The target is a DUF6985 domain-containing protein from Gemmatimonadaceae, or possibly one domain of it: MGLFGPDPYTDAHFGVFTRRRGVWIARTALPGLGTVELCVAGDRKAPNQPSLALAHEAALQYRALREEIGRLLFEHLEPYADAVREGELEADAFNPAALRGPDDVWSHVEVLAVHVDTARQSFPIEVQVQVAWDEEHTLGLRIRDGRLVELCGSVLPPSA

The starting design is a 64-residue minibinder: MREPTDAEVEALFDRNLRIIREEGIYPEKLRFRDDEGFQAFLRRQIRFYWRQGREFNPRNFEPR

The predicted pose of the binder on its target:
């Protein structure tokens, strides 16, 4: 243990994890997702090995769901687009009503983090995204066994 | 997942709007024209989460 907290954990593939707020975090490039915060469950000494192993599959499982995720994100956008069309919500630089279908969402979605915890059996993988039509929330795309099980409309960072 | 009835939407709307008002958890970045516009948006959110088999939960975001 370091003087000011647990020692970093170095993974040959993902690089250096540091422990913050009860999880192991590495800033790493994942295939097709760019550079993200990879957050892996574990104790104070290391990421747990089942979760670290699952982390190698997370980007593939997410990418395999692209069409389904695109449809779900477009459905999430529809209340915002409808509000703009009806003159209920002001559009500024970004107009959600201008998007015409699921394929259009992807240029307005940023993957921020991938959380992996095999003890969380209902959704061992959560991909956290920022979307241009909802600046107030980070969305959680929840995945189990290669299936999209839920979109959480708001994920909150842990409090200190 | 079946579509919700108007009565089901209104019951959820009334409960969620009360919570939003009592706890002061209005969106801060979305600029609605008026309260009726916000309320129409809230009904659309309720329908979206219903189709996911979930309930819209305004308490996920407390204003601080």
């Amino acid at each position: 243990m370091g003087l000011f907290g647990p020692d970093p954990y170095t993974d040959a593939h993902f690089g250096v994890f540091t422990r913050r707020r009860g999880v192991w975090i590495a800033r790493t490039a994942l295939p097709g997702l760019g550079t993200v915060e990879l957050c892996v469950a574990g104790d104070r000494k290391a990421p747990n090995q089942p979760s670290l192993a699952l982390a190698h599959e997370a980007a593939l499982q997410y990418r395999a769901l692209r069409e389904e995720i695109g449809r779900l994100l477009f459905e999430h956008l529809e209340p915002y687009a409808d509000a703009v069309r009806e003159g209920e919500l002001e559009a500024d630089a970004f107009n959600p009503a201008a998007l015409r279908g699921p394929d259009d969402v992807w240029s307005h979605v940023e993957v921020l983090a991938v959380h992996v915890d095999t003890a969380r059996q209902s959704f061992p993988i959560e991909v956290q995204v920022q979307v241009a039509w909802d600046e107030e929330h980070t969305l959680g795309l929840r995945i189990r066994d290669g299936r999209l099980v839920e979109l959480c409309g708001s994920v909150l960072p842990p409090s200190a | 997942m079946r579509e919700p009835t108007d009565a089901e939407v209104e019951a959820l709307f009334d409960r969620n709007l009360r919570i939003i008002r009592e706890e002061g958890i209005y969106p801060e970045k979305l600029r609605f024209r008026d309260d009726e516009g916000f309320q129409a948006f809230l009904r659309r959110q309720i329908r979206f989460y219903w189709r996911q088999g979930r309930e819209f939960n305004p308490r996920n975001f407390e204003p601080r």

The target site combines a helix bearing Leu72, His76, Pro79 and Tyr80, acidic loops around Glu88 and Glu136, and a strand bearing Glu150 and Leu151. The binder lays its second helix against the target helix, while its residues 27 to 33 follow the acidic loops. Below, residues numbered up to 64 are the binder's, and higher numbers are the target's. All structures and outcomes are computational predictions, untested by experiment.

## Variant 1: positions 31 and 54

R31K+R54Q is predicted to stabilize the complex greatly and becomes the parent sequence. In the binder's loops, Lys31 keeps the backbone hydrogen bond to target Glu90 and adds a salt bridge to Asp92, while Gln54 trades a salt bridge with Glu150 for a hydrogen bond to the Leu151 backbone. Either substitution could be responsible.

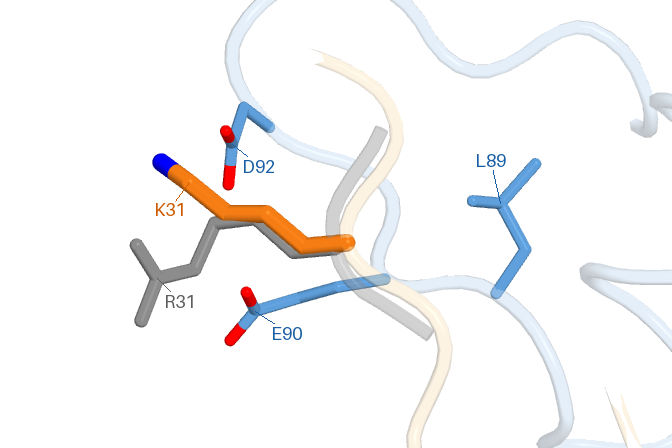
R31K beside target Glu90 and Asp92, with the old side chain gray, the new one orange and target residues blue. Only one of the repeated predictions is pictured each time, with dashes for its possible hydrogen bonds; the text follows the consensus of the predictions, so the two can differ.

## Variant 2: position 44

R44E is predicted to destabilize the complex. This helix position still touches target Pro79 and Asp82, but loses its salt bridge to Glu88 and brings a negative charge close to Asp82. Repulsion is a likely cause.

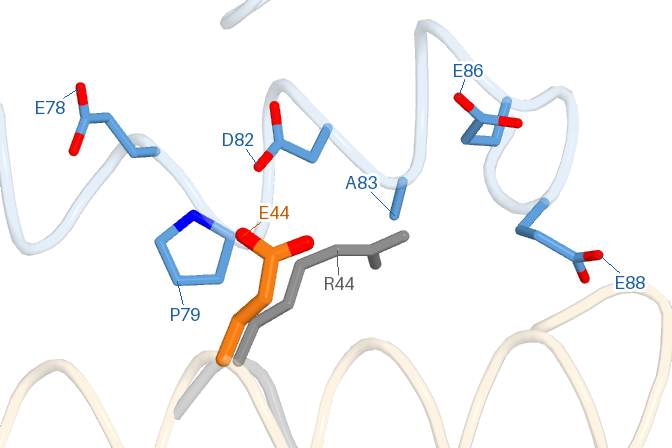
R44E with target Pro79, Asp82 and Glu88.

## Variant 3: position 29

K29R leaves predicted stability about the same, so the parent sequence stands. The loop arginine retains lysine's contacts with target Glu136 and adds a salt bridge to Glu135. Exposed ion pairs often contribute little because water competes for both partners.

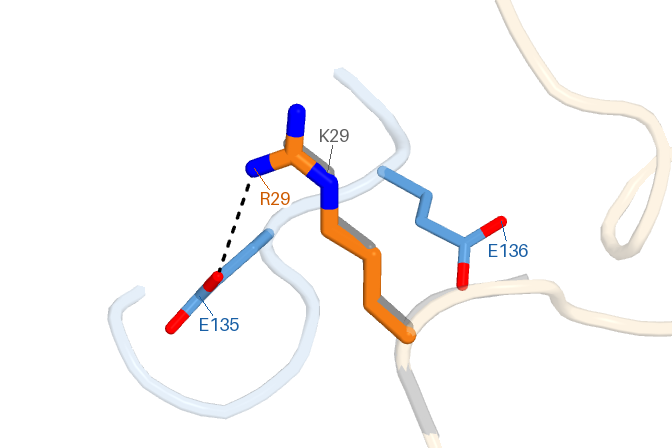
K29R near target Glu135 and Glu136.

## Variant 4: positions 49 and 52

Y49F+Q52F is predicted to destabilize the complex sharply. On the binder helix, Phe49 settles against target Gly153, which tyrosine only grazes. Phe52 extends its reach beyond Leu72 to Leu148, Glu150 and Leu151, but forfeits glutamine's hydrogen bond to Glu75. The extra packing may not repay the loss of polar groups.

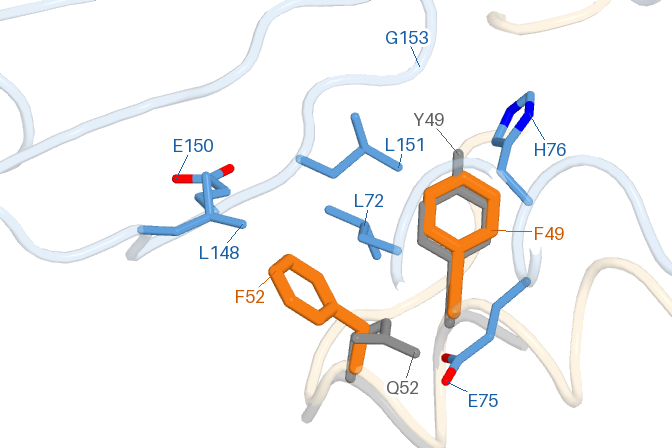
Y49F+Q52F among target Leu72, Glu75, Leu151 and Gly153.

## Variant 5: positions 28, 30 and 44

Strong destabilization is predicted for E28K+L30V+R44Y. The binder cannot be placed reliably, so its new contacts are unknown. In the parent sequence, Leu30 rests against target Tyr80 and Leu89 and Arg44 pairs with Glu88, so shortening one or neutralizing the other could be costly.

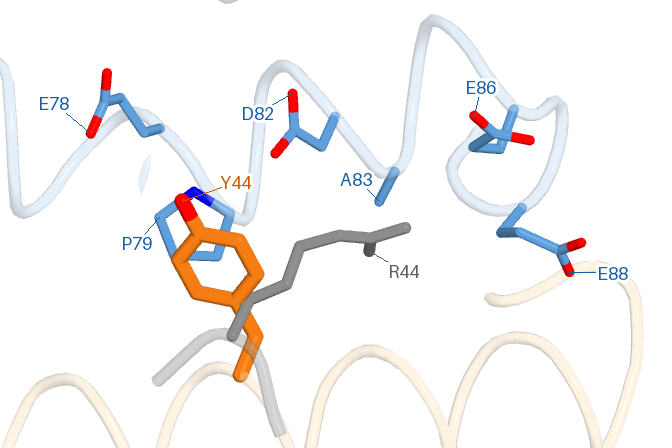
R44Y with target Pro79, Asp82 and Glu88.

## Variant 6: positions 30, 41 and 60

L30A+F41L+N60T is also predicted to destabilize the complex severely, leaving no trustworthy binding arrangement. It shrinks Leu30 and Phe41, which both contact target Tyr80, and alters Asn60 beside His137. Thinner hydrophobic packing is a plausible but unconfirmed explanation.

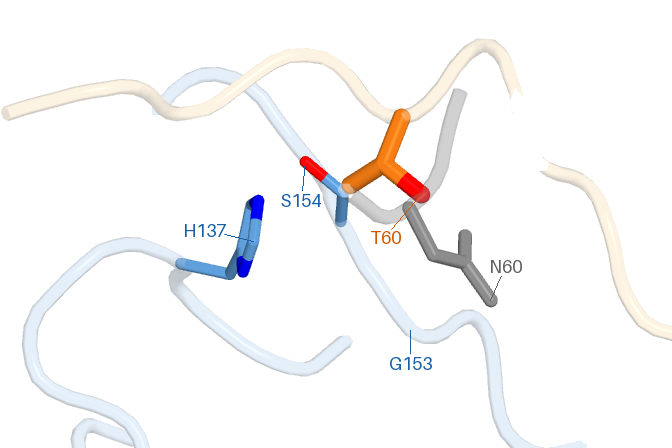
N60T, laid onto the pose of the parent sequence, near target His137 and Gly153.

## Variant 7: positions 33, 37 and 64

R33T+G37H+R64Q is predicted to destabilize the complex markedly. Thr33 keeps only the backbone hydrogen bond to target Glu88, His37 leans against that glutamate, and terminal Gln64 gains hydrogen bonds to Thr138 and Val155. Removing two positive charges near an acidic surface may outweigh these gains. Binder Gln45 also loses its bond to Tyr80.

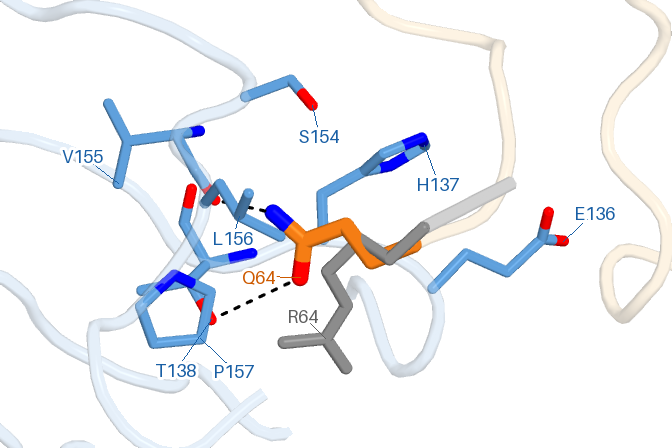
R64Q beside target His137, Thr138 and Val155.

## Variant 8: positions 13, 31 and 49

F13H+K31R+Y49W is predicted to stabilize the complex, and all three substitutions enter the parent sequence. Trp49 presses against target Leu151 and Gly153, which the smaller tyrosine only brushes. The restored Arg31 exchanges the Asp92 salt bridge for packing against Glu90, while His13, in the first helix, makes no lasting target contact. The larger ring at 49 is an appealing explanation, though its effect is not isolated.

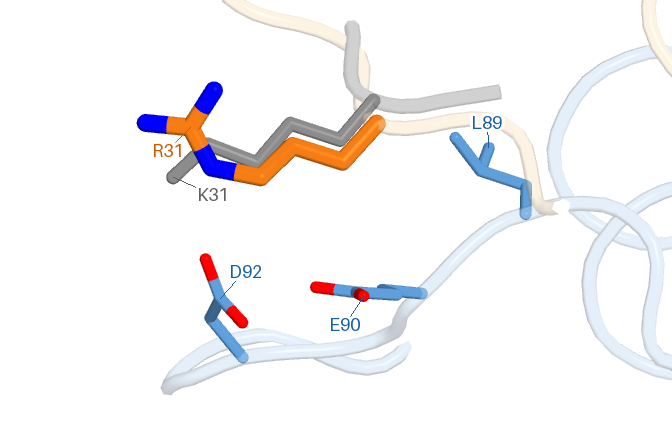
K31R near target Leu89, Glu90 and Asp92.

## Variant 9: position 33

R33W is predicted to destabilize the complex heavily. Tryptophan contacts target Ala83, Glu88 and Leu89, but the backbone hydrogen bond to Glu88 disappears. Binder Lys29 also leaves Glu136, and Leu30 leaves Tyr80, suggesting that the bulky ring rearranges the loop at a cost its new contacts cannot cover.

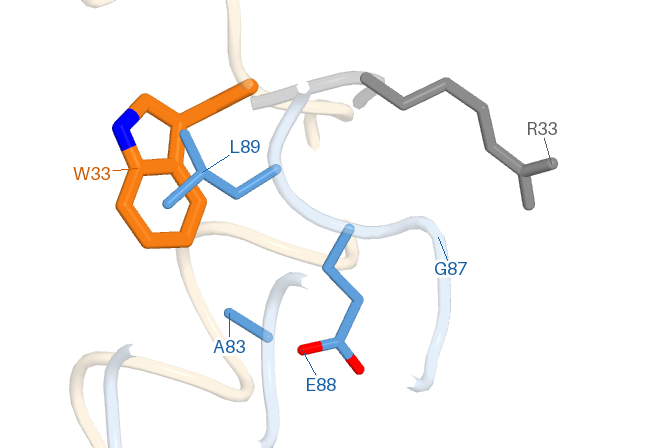
R33W with target Ala83, Glu88 and Leu89.

## Variant 10: positions 54 and 62

Q54F+E62P has little effect on predicted stability and is not retained. Phe54 replaces the hydrogen bond to target Leu151 with packing against Glu150. Near the binder's C terminus, Pro62 gains a backbone hydrogen bond to His137 as Asn60 loses its own, so the exchanges may cancel.

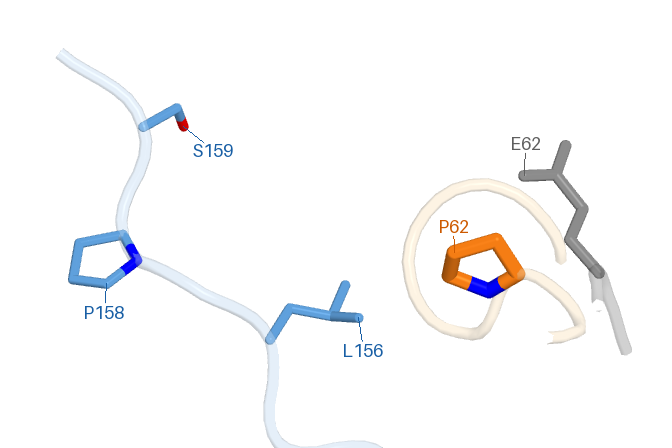
E62P near target Leu156, Pro158 and Ser159.

## Variant 11: position 62

With E62T, predicted stability is essentially unchanged, and the parent sequence stays. Both glutamate and threonine merely skim target His137, as expected of a peripheral position.

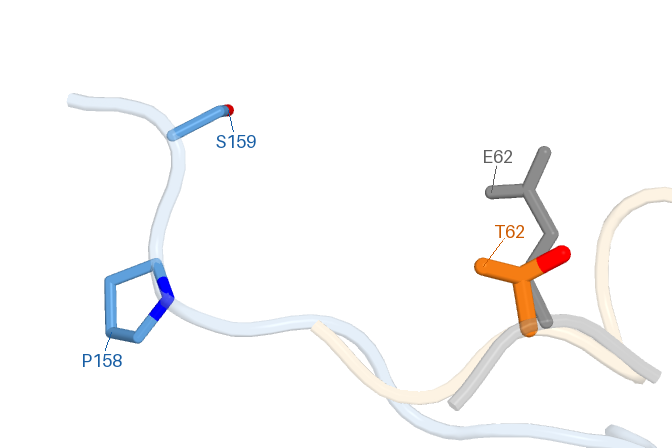
E62T near target Pro158 and Ser159.

## Variant 12: positions 41, 48 and 60

F41M+F48M+N60Y is predicted to destabilize the complex greatly. Met41 preserves the contacts with target Pro79 and Tyr80, but Met48 loses Leu72 and Leu151, and Tyr60 lets go of His137. The contacts point toward positions 48 and 60 without separating them.

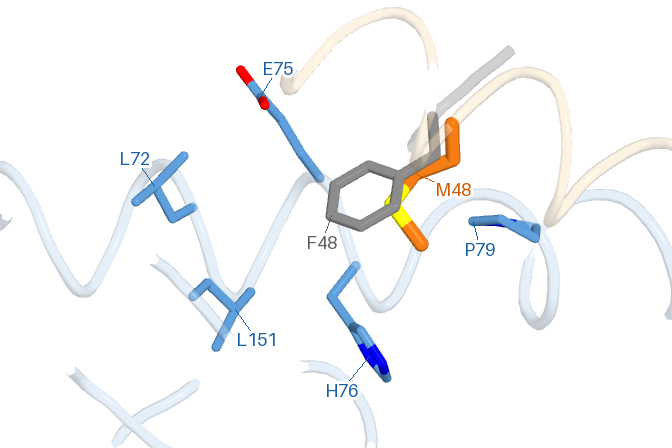
F48M among target Leu72, His76, Pro79 and Leu151.

## Variant 13: position 48

F48R alone is predicted to destabilize the complex strongly. Phenylalanine nestles among target Leu72, Glu75, His76 and Leu151, whereas arginine turns toward Glu78 and Asp82 to form salt bridges. These apparently cannot replace the ring's hydrophobic packing.

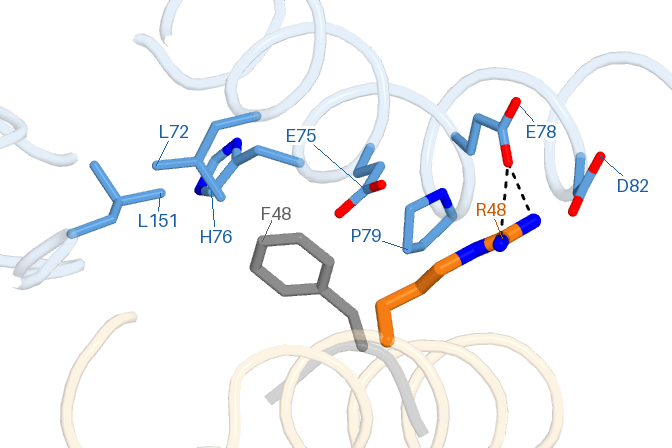
F48R with target Leu72, Glu78, Asp82 and Leu151.

## Variant 14: positions 29, 37 and 64

A large destabilization is predicted for K29L+G37N+R64A. The binder shifts: Leu29 lacks lysine's hold on target Glu136, and Leu30 leaves Tyr80 and Leu89. New hydrogen bonds from Asn37 and Ala64 to the backbones of Gly87 and Glu136, respectively, do not compensate. Lost positive charge may again contribute.

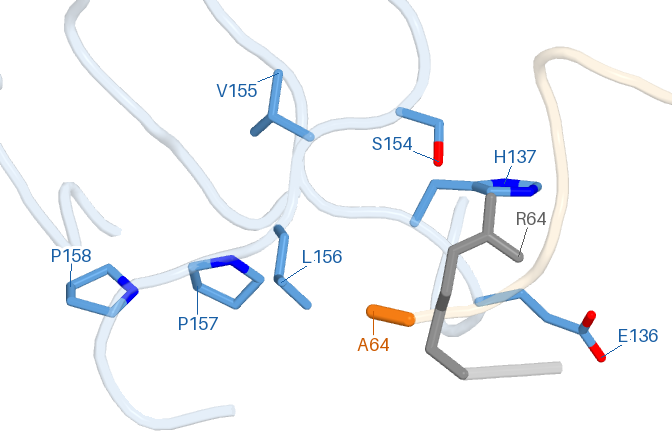
R64A beside target Glu136 and His137.

## Variant 15: position 28

E28R is predicted to stabilize the complex and joins the parent sequence. The loop's backbone hydrogen bond to target Glu136 is unchanged, so direct contacts do not explain the gain. Reversing the charge near an acidic loop probably helps; if so, the similar E28K in variant 5 is outweighed by its companions. Elsewhere, binder Trp49 gains contact with His76, and Phe61 with His137 and Gly153.

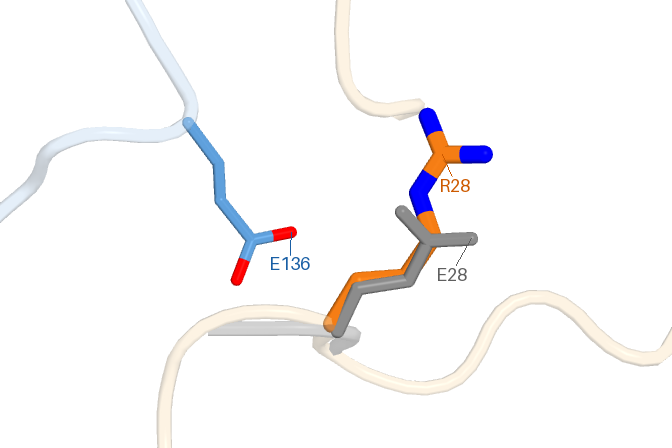
E28R beside target Glu136.

## Variant 16: position 48

F48L is predicted to destabilize the complex sharply. Like methionine, leucine touches target Glu75, His76 and Pro79 but misses Leu72 and Leu151. Hydrophobicity alone seems insufficient without phenylalanine's reach and shape.

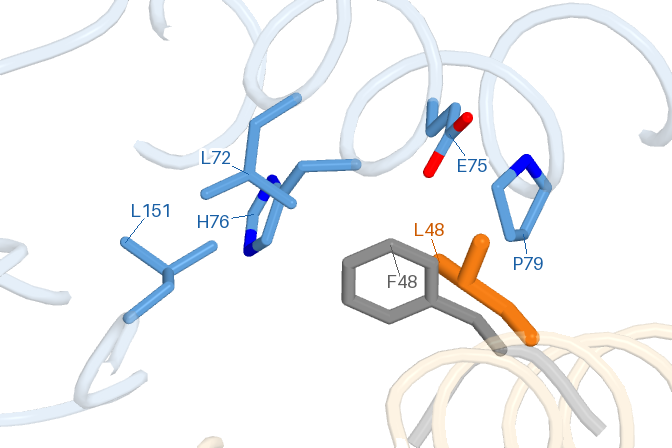
F48L among target Leu72, His76, Pro79 and Leu151.

## Variant 17: positions 26 and 54

Y26F+Q54R is predicted to destabilize the complex. Arg54 keeps the hydrogen bond to target Leu151 and regains the Glu150 salt bridge, while neither residue at loop position 26 steadily touches the target. The cost may be indirect, since binder Trp49 and Phe61 lose their newly gained packing.

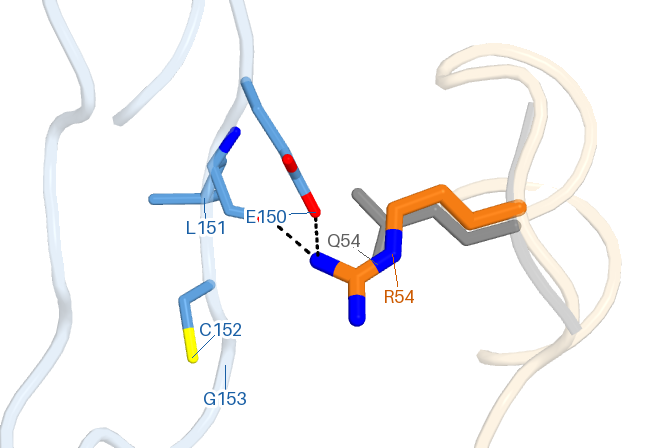
Q54R near target Glu150 and Leu151.

## Variant 18: positions 44, 48 and 61

R44K+F48W+F61Q is predicted to destabilize the complex severely. Lys44 pairs with target Glu86 as well as Glu88, making it the less likely cause. Trp48 retains Leu151 but loses Leu72, and Gln61 gives up phenylalanine's close contact with His137 and Gly153.

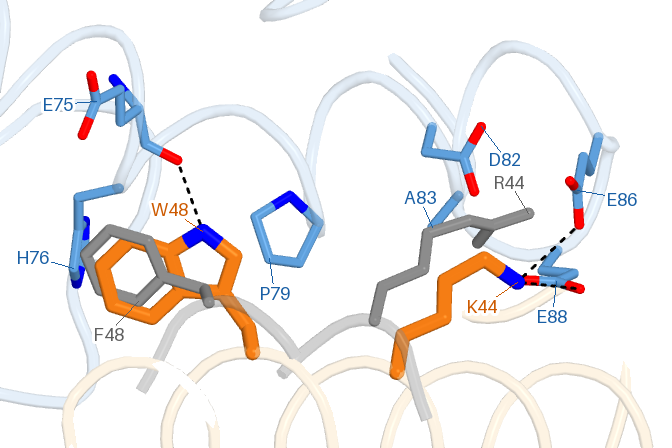
R44K+F48W with target Glu75, His76, Glu86 and Glu88.

## Variant 19: positions 54 and 61

Q54N+F61Y is predicted to be roughly neutral and is not adopted. The shorter Asn54 loses the hydrogen bond to target Leu151, while Tyr61 reproduces phenylalanine's contacts with His137 and Gly153. As in variant 10, the bond from position 54 appears dispensable.

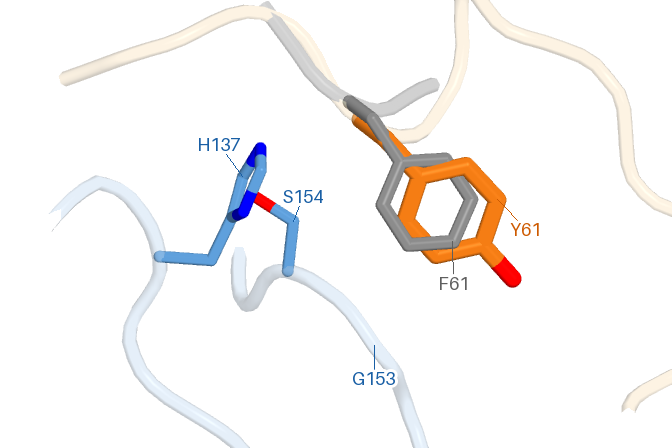
F61Y beside target His137 and Gly153.

## The resulting design

The best design carries F13H+E28R+Y49W+R54Q, from variants 1, 8 and 15, and is predicted to form a far more stable complex than the start, with a confidently modelled interface: MREPTDAEVEALHDRNLRIIREEGIYPRKLRFRDDEGFQAFLRRQIRFWWRQGQEFNPRNFEPR

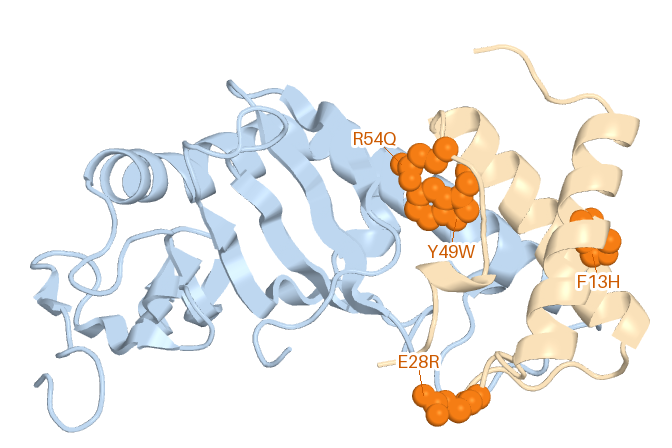
The final complex, with the target pale blue, the binder pale orange and side chains that differ from the start as orange spheres.

The predictions most clearly favor phenylalanine at binder position 48, spanning target Leu72 and Leu151. Every replacement tried loses Leu72. Around it, they favor large hydrophobic side chains: Leu30 and Phe41 against target Tyr80, Trp49 against Leu151, and phenylalanine or tyrosine at 61 against His137, although this evidence comes from combined substitutions.

Facing the target's acidic residues, the predictions favor arginine at 28, 33 and 44, lysine or arginine at 29, and a loop whose backbone stays hydrogen-bonded to Glu88, Glu90 and Glu136. Positions 54 and 62 appear more tolerant. They disfavor an acid at 44, removing positive charge from the loops, and gaining new contacts at the expense of the Phe48 fit or the loop's backbone bonds.